# Side-chain replacements in a minibinder against an ABC transporter ATPase subunit

The target is the ATPase subunit of an ABC-type nitrate/sulfonate/bicarbonate transport system from Actinomycetes.

Target sequence: MLEIHDLRKVYESPGRRVEAIGSITLSVRAGELVCVVGPSGCGKTTLLRCVADSLRAVGLSDAADAHPWQLSGGMQQRVAIARAVAYEPQVLLMDEPFAAVDAQTRADLEDLILRLWRNFEITTLFVTHDIDEAVYLGRRVVVLSSSPTTVMEDLKIDLPAERDQLTTRSLPRFGELRGHVYRQIQRARGHSEDR

Starting binder sequence: MSSPKPIFVIRKGTSAKKILGFLIALFAALAIARESDDVDELKDDSDDDDDDDDLRKAYKAYEKALDEFMDAIDDDDDFEIYFF

All structures and binding effects described here are computed predictions, not experimental measurements.

## 1. F8K+L66Y

Binder F8, in the first strand, rests against target A84, V85 and P89 and pairs its backbone with V91 and L93. Binder L66, in the second helix, touches target A82. Predicted binding is greatly weakened relative to the starting design, which remains the incumbent.

The variant cannot be placed reliably on the target. A charge among nonpolar residues is a plausible cause, but the bulkier tyrosine may contribute.

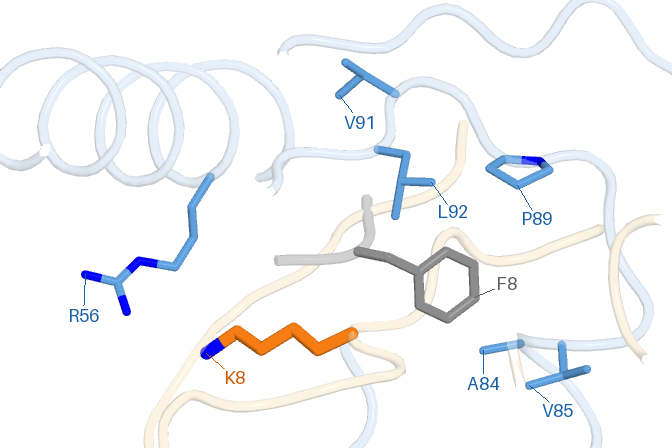
F8K overlaid on the earlier pose near target A84, V85 and P89, with the old side chain gray, the new one orange and target residues blue. The close-ups each come from a single predicted structure, whose polar contacts are dashed; some don't hold up in repeat predictions, and the text doesn't count them.

## 2. P6L+L30N

Binder P6, in the first strand, contacts target A84, Y87, P89 and Q90. Binder L30, in the first helix, meets target E88, P89, F120 and I122. With these replacements, predicted binding improves, and both are carried forward.

L6 lies against target A84, V85 and Q90 and forms backbone hydrogen bonds with P89 and V91, while binder N30 hydrogen-bonds to target Q90. Leucine supplies the backbone NH that proline lacks, which may extend strand pairing, although neither replacement is tested alone.

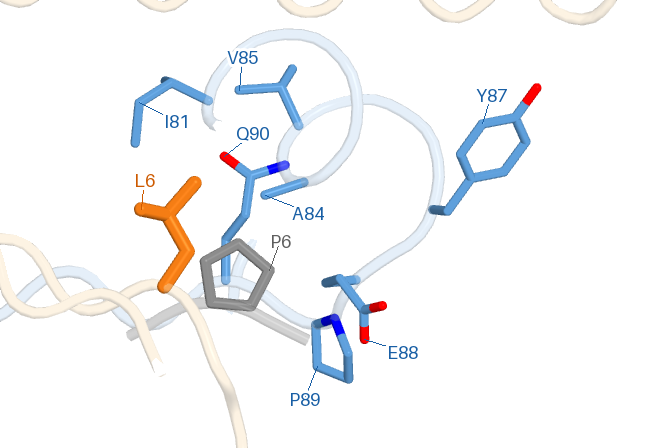
P6L beside target A84, V85, P89 and Q90.

## 3. K5Q+F8L+E63L

Binder loop residue K5 touches target E88, F8 pairs with target V91 and L93, and E63, in the second helix, has no steady partner. When the binder is modified at these sites, its computed affinity falls, and the incumbent stays.

Q5 shifts to target P89, L8 preserves the backbone pairing, and L63 finds no lasting contact. These contacts do not readily explain the loss.

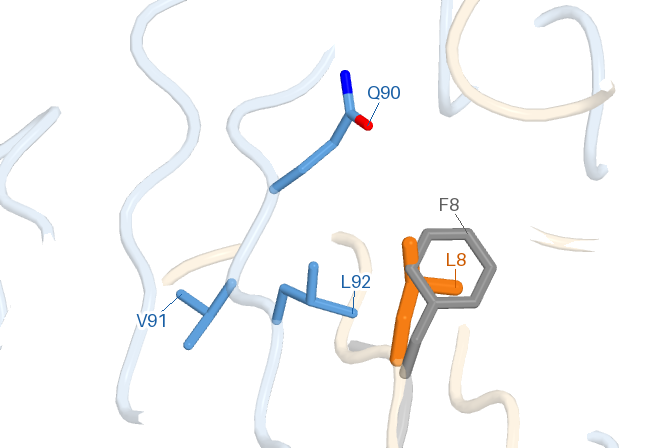
F8L beside target Q90, V91 and L92.

## 4. K5Q+E63L

This variant again replaces K5, next to target E88, and the unengaged E63, but retains F8. The predicted outcome is essentially no change in affinity, and neither replacement is kept.

Q5 only grazes target L55, P89 and V91, as L63 does target V79. Comparison with variant 3 implicates F8L in that loss, at least in this sequence context.

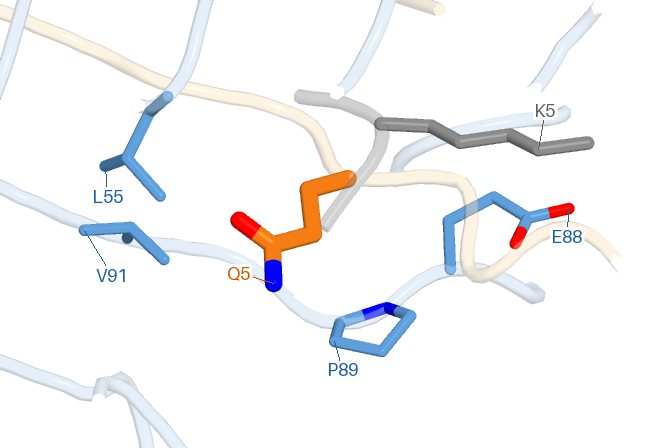
K5Q near target L55, E88, P89 and V91.

## 5. S15N+L20K+D37K+F83V

Binder loop residue S15 has no steady partner. In the first helix, L20 touches target L109 and D37 makes a backbone hydrogen bond to target Y87. F83, in the second strand, meets target W69, A80, I81 and A84. The variant is predicted to bind more strongly than the incumbent and succeeds it.

N15 remains unengaged, K20 and K37 lie against the same target residues as before, and V83 retains only target A80 and I81. Valine's preference for strands may help, but the contacts single out no cause.

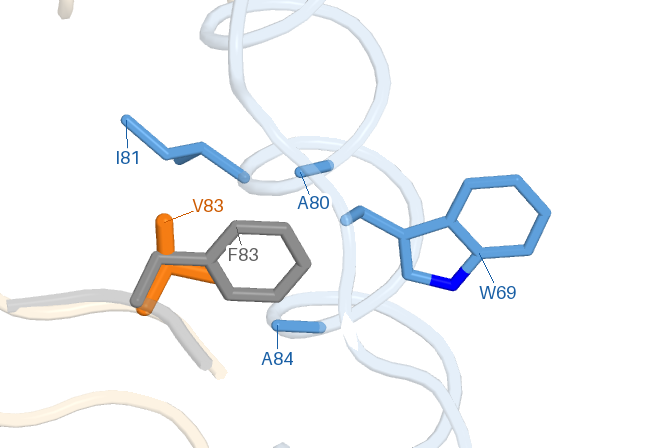
F83V with target W69, A80, I81 and A84.

## 6. I7V+F8L

In the binder's first strand, I7 touches target L55, while F8 now rests on target L92. Predicted binding is about unchanged relative to the incumbent, which is retained.

V7 still reaches target L55, and L8 loses target L92 but keeps its backbone bonds. Intact strand pairing may be why smaller nonpolar residues are tolerated here.

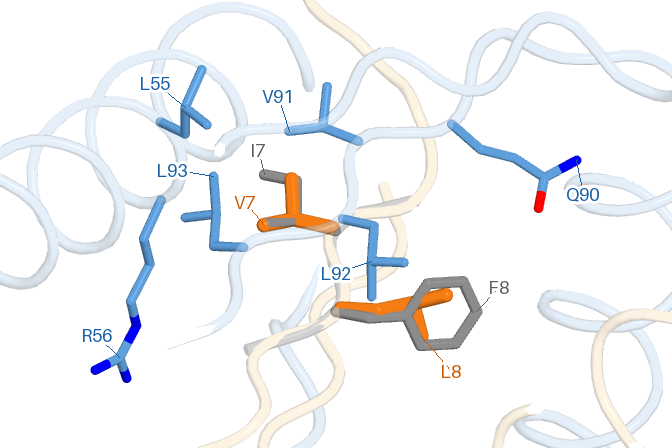
I7V+F8L near target L55, V91, L92 and L93.

## 7. F27E+S36I+L66I

In the binder's first helix, F27 lies across target R115, L116, N119 and F120, and S36 has no steady contact. Binder L66 touches target I81 and A82. With this combination, modelled binding improves, and the variant becomes the incumbent.

E27 forms a salt bridge with target R115 while touching L112 and L116. Binder I66 meets target R78 and A82, and I36 stays free. Glutamate plausibly suits this boundary between nonpolar and charged surface, though its contribution is not isolated.

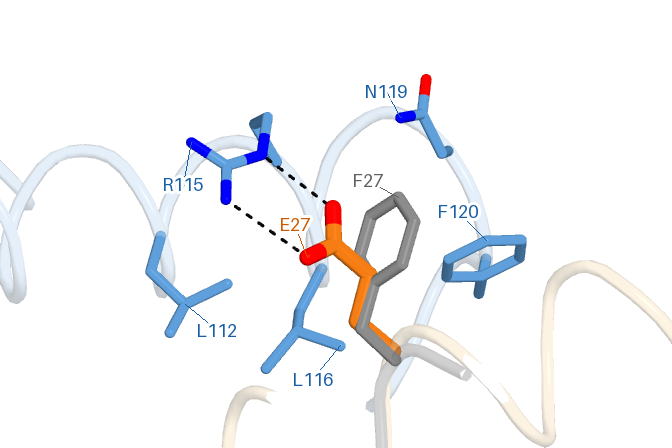
F27E among target L112, R115, L116, N119 and F120.

## 8. L23M+I73F

Binder L23, in the first helix, nestles among target M94, F98, L112, I113 and L116. I73, in the second helix, only brushes target I81. Through these replacements, predicted affinity falls, and both are discarded.

M23 exchanges target M94 for L109, and F73 makes no steady contact. The flexible methionine may fit this hydrophobic patch less well than leucine, or the aromatic ring may add bulk without benefit.

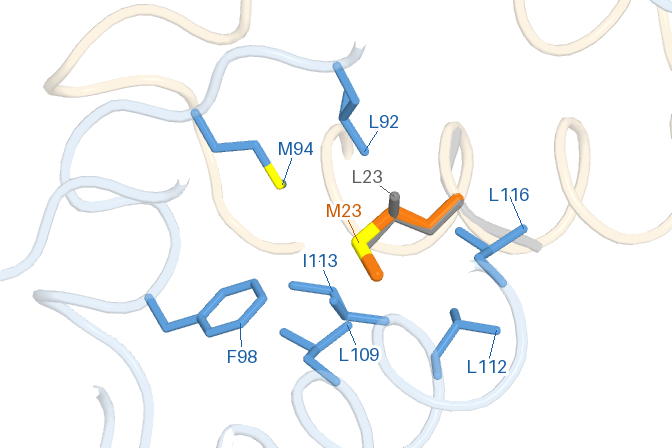
L23M among target M94, F98, L109, L112, I113 and L116.

## 9. L6F+E27A+Y59R

Binder L6 sits against target A84, V85 and Q90, E27 pairs with target R115, and Y59, in the second helix, lacks a steady partner. The predicted outcome is a loss of affinity, so the incumbent stands.

F6 reaches target I81 but gives up the backbone bond to P89. Binder A27 retains only target L116, and R59 remains unengaged. The missing hydrogen bond and salt bridge are both likely contributors.

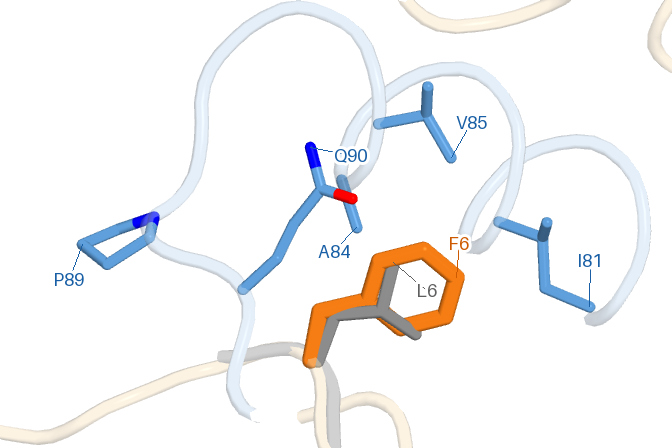
L6F beside target I81, A84, V85, P89 and Q90.

## 10. I7Y+Y62M+F84Q

Binder I7 touches target L55, and Y62, in the second helix, hydrogen-bonds to the backbone of target A82. The terminal F84 covers target R56, G59 and L60. This variant is expected to bind less strongly than the incumbent and is set aside.

Y7 adds hydrogen bonds to the backbone of target A52 and R56, but M62 loses the tyrosine's bond and Q84 keeps only target G59. The losses may outweigh the added contacts.

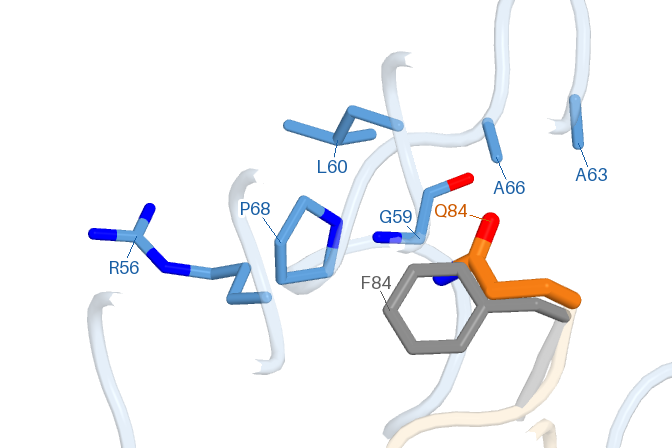
F84Q near target R56, G59 and L60.

## 11. F8V+L23W+E27D+A29I

Binder F8 rests on target L92, L23 occupies the hydrophobic patch, E27 pairs with target R115, and A29, in the same helix, skims target V85. Predicted binding is greatly weakened relative to the incumbent, and nothing is carried forward.

V8 keeps its pairing, W23 trades target F98 for L92, D27 retains the salt bridge, and I29 settles against target V85. However, binder L6 loses target A84, V85 and its bond to P89. Added bulk at position 23 or 29 may displace the strand.

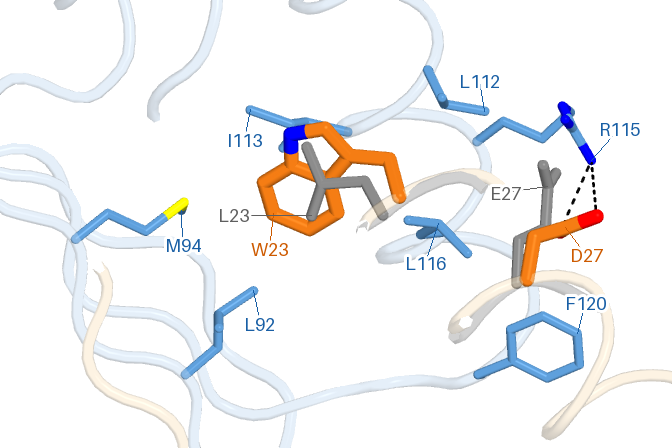
L23W+E27D among target L92, M94, L112, I113, R115 and L116.

## 12. E27V+E80Q+Y82E

Binder E27 forms a salt bridge with target R115. In the second strand, E80 forms another with target R49, and Y82 leans on target R56. With these replacements, computed binding suffers, and the incumbent remains.

V27 and Q80 give up both bridges, while E82 gains one with target R56. The new ion pair apparently does not compensate, and removing the aromatic ring may itself be costly.

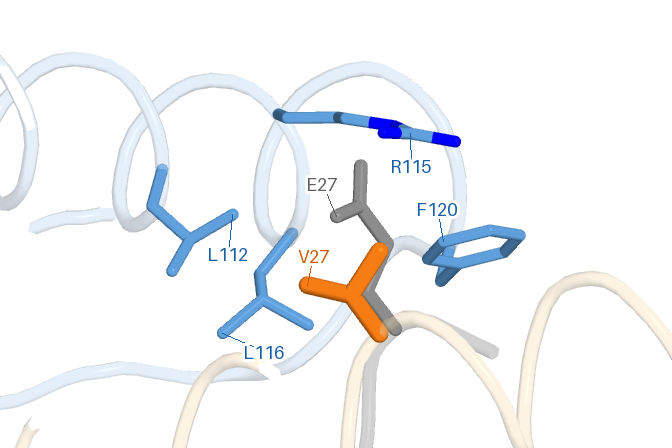
E27V beside target L112, R115, L116 and F120.

## 13. L6N+I66L+D67W+Y82E

Binder L6 touches target A84, V85 and Q90, and Y82 meets target R56. In the second helix, I66 contacts target R78 and A82, and D67 forms a salt bridge with that arginine. Once the binder is so modified, its predicted affinity falls, and the variant is dropped.

N6 hydrogen-bonds to target A84 but loses V85. Binder L66 keeps the same partners, W67 trades the bridge for packing against target M75 and R78, and E82 again pairs with target R56. Lost nonpolar contact at position 6 and lost charge at 67 are possible causes.

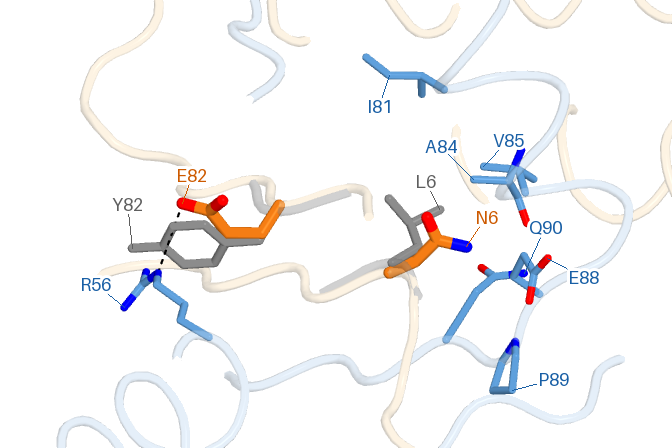
L6N+Y82E with target R56, A84, V85 and Q90.

## 14. F8L+A31D

Binder F8 contacts target L92 between its backbone partners, and A31, in the first helix, touches target F120. The predicted outcome is a gain of affinity, and both replacements enter the incumbent.

L8 preserves the phenylalanine's contacts, while D31 scarcely reaches target F120, so the contacts leave the gain unexplained. Given variants 3 and 6, F8L cannot be called favorable in itself.

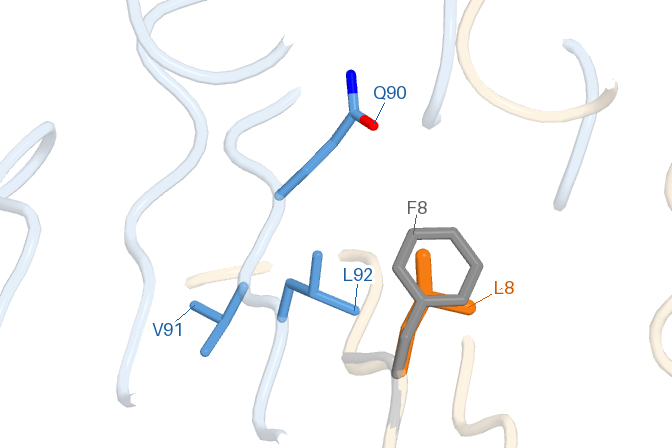
F8L alongside target Q90, V91 and L92.

## 15. K5Q+A58L

Binder K5 touches target E88 and shares a backbone hydrogen bond with P89. A58, in the binder's second helix, has no steady contact. The variant is predicted to bind about as strongly as the incumbent, which is kept.

Q5 retains target E88 without the backbone bond, and L58 stays unengaged, suggesting that neither side chain is decisive.

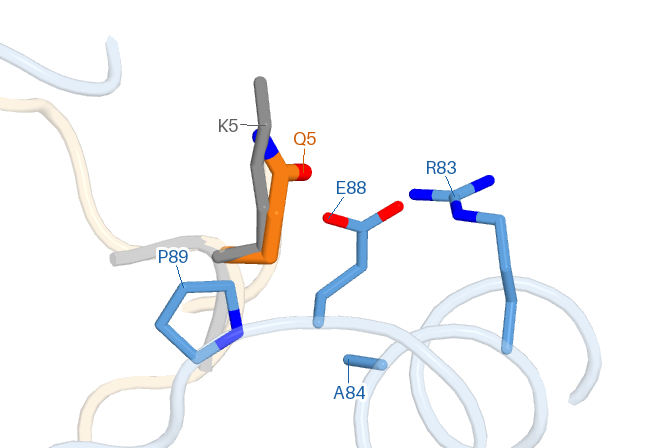
K5Q near target R83, A84, E88 and P89.

## What the predictions favor

The best design is variant 14, which carries P6L+F8L+S15N+L20K+F27E+L30N+A31D+S36I+D37K+L66I+F83V. Its interface is modelled with confidence, and its predicted binding is far better than that of the starting design.

Final binder sequence: MSSPKLILVIRKGTNAKKIKGFLIALEAANDIAREIKDVDELKDDSDDDDDDDDLRKAYKAYEKAIDEFMDAIDDDDDFEIYVF

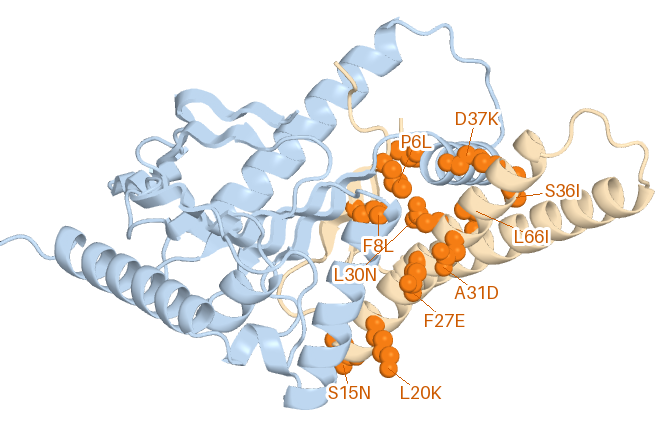
The final complex, with the target pale blue, the binder pale orange and side chains that differ from the start as orange spheres.

Because replacements are made in groups, preferences at single positions are inferences. The predictions favor a binder strand, at positions 6 to 10, whose backbone pairs with target P89, V91, L93 and D95. Leucine suits position 6, and position 8 accepts phenylalanine or, depending on context, leucine.

In the binder's first helix, they favor leucine at 23 against target L112, I113 and L116, glutamate at 27 opposite target R115, and asparagine at 30 beside target Q90. Elsewhere, they favor acidic residues at 67 and 80 facing target R78 and R49, tyrosine at 62, compact branched side chains at 66 and 83, and aromatic rings at 82 and 84 near target R56.

Weaker predicted binding accompanies lysine at 8, phenylalanine or asparagine at 6, longer or bulkier residues at 23, and removal of the acidic partners of the target's arginines, so these changes are best avoided.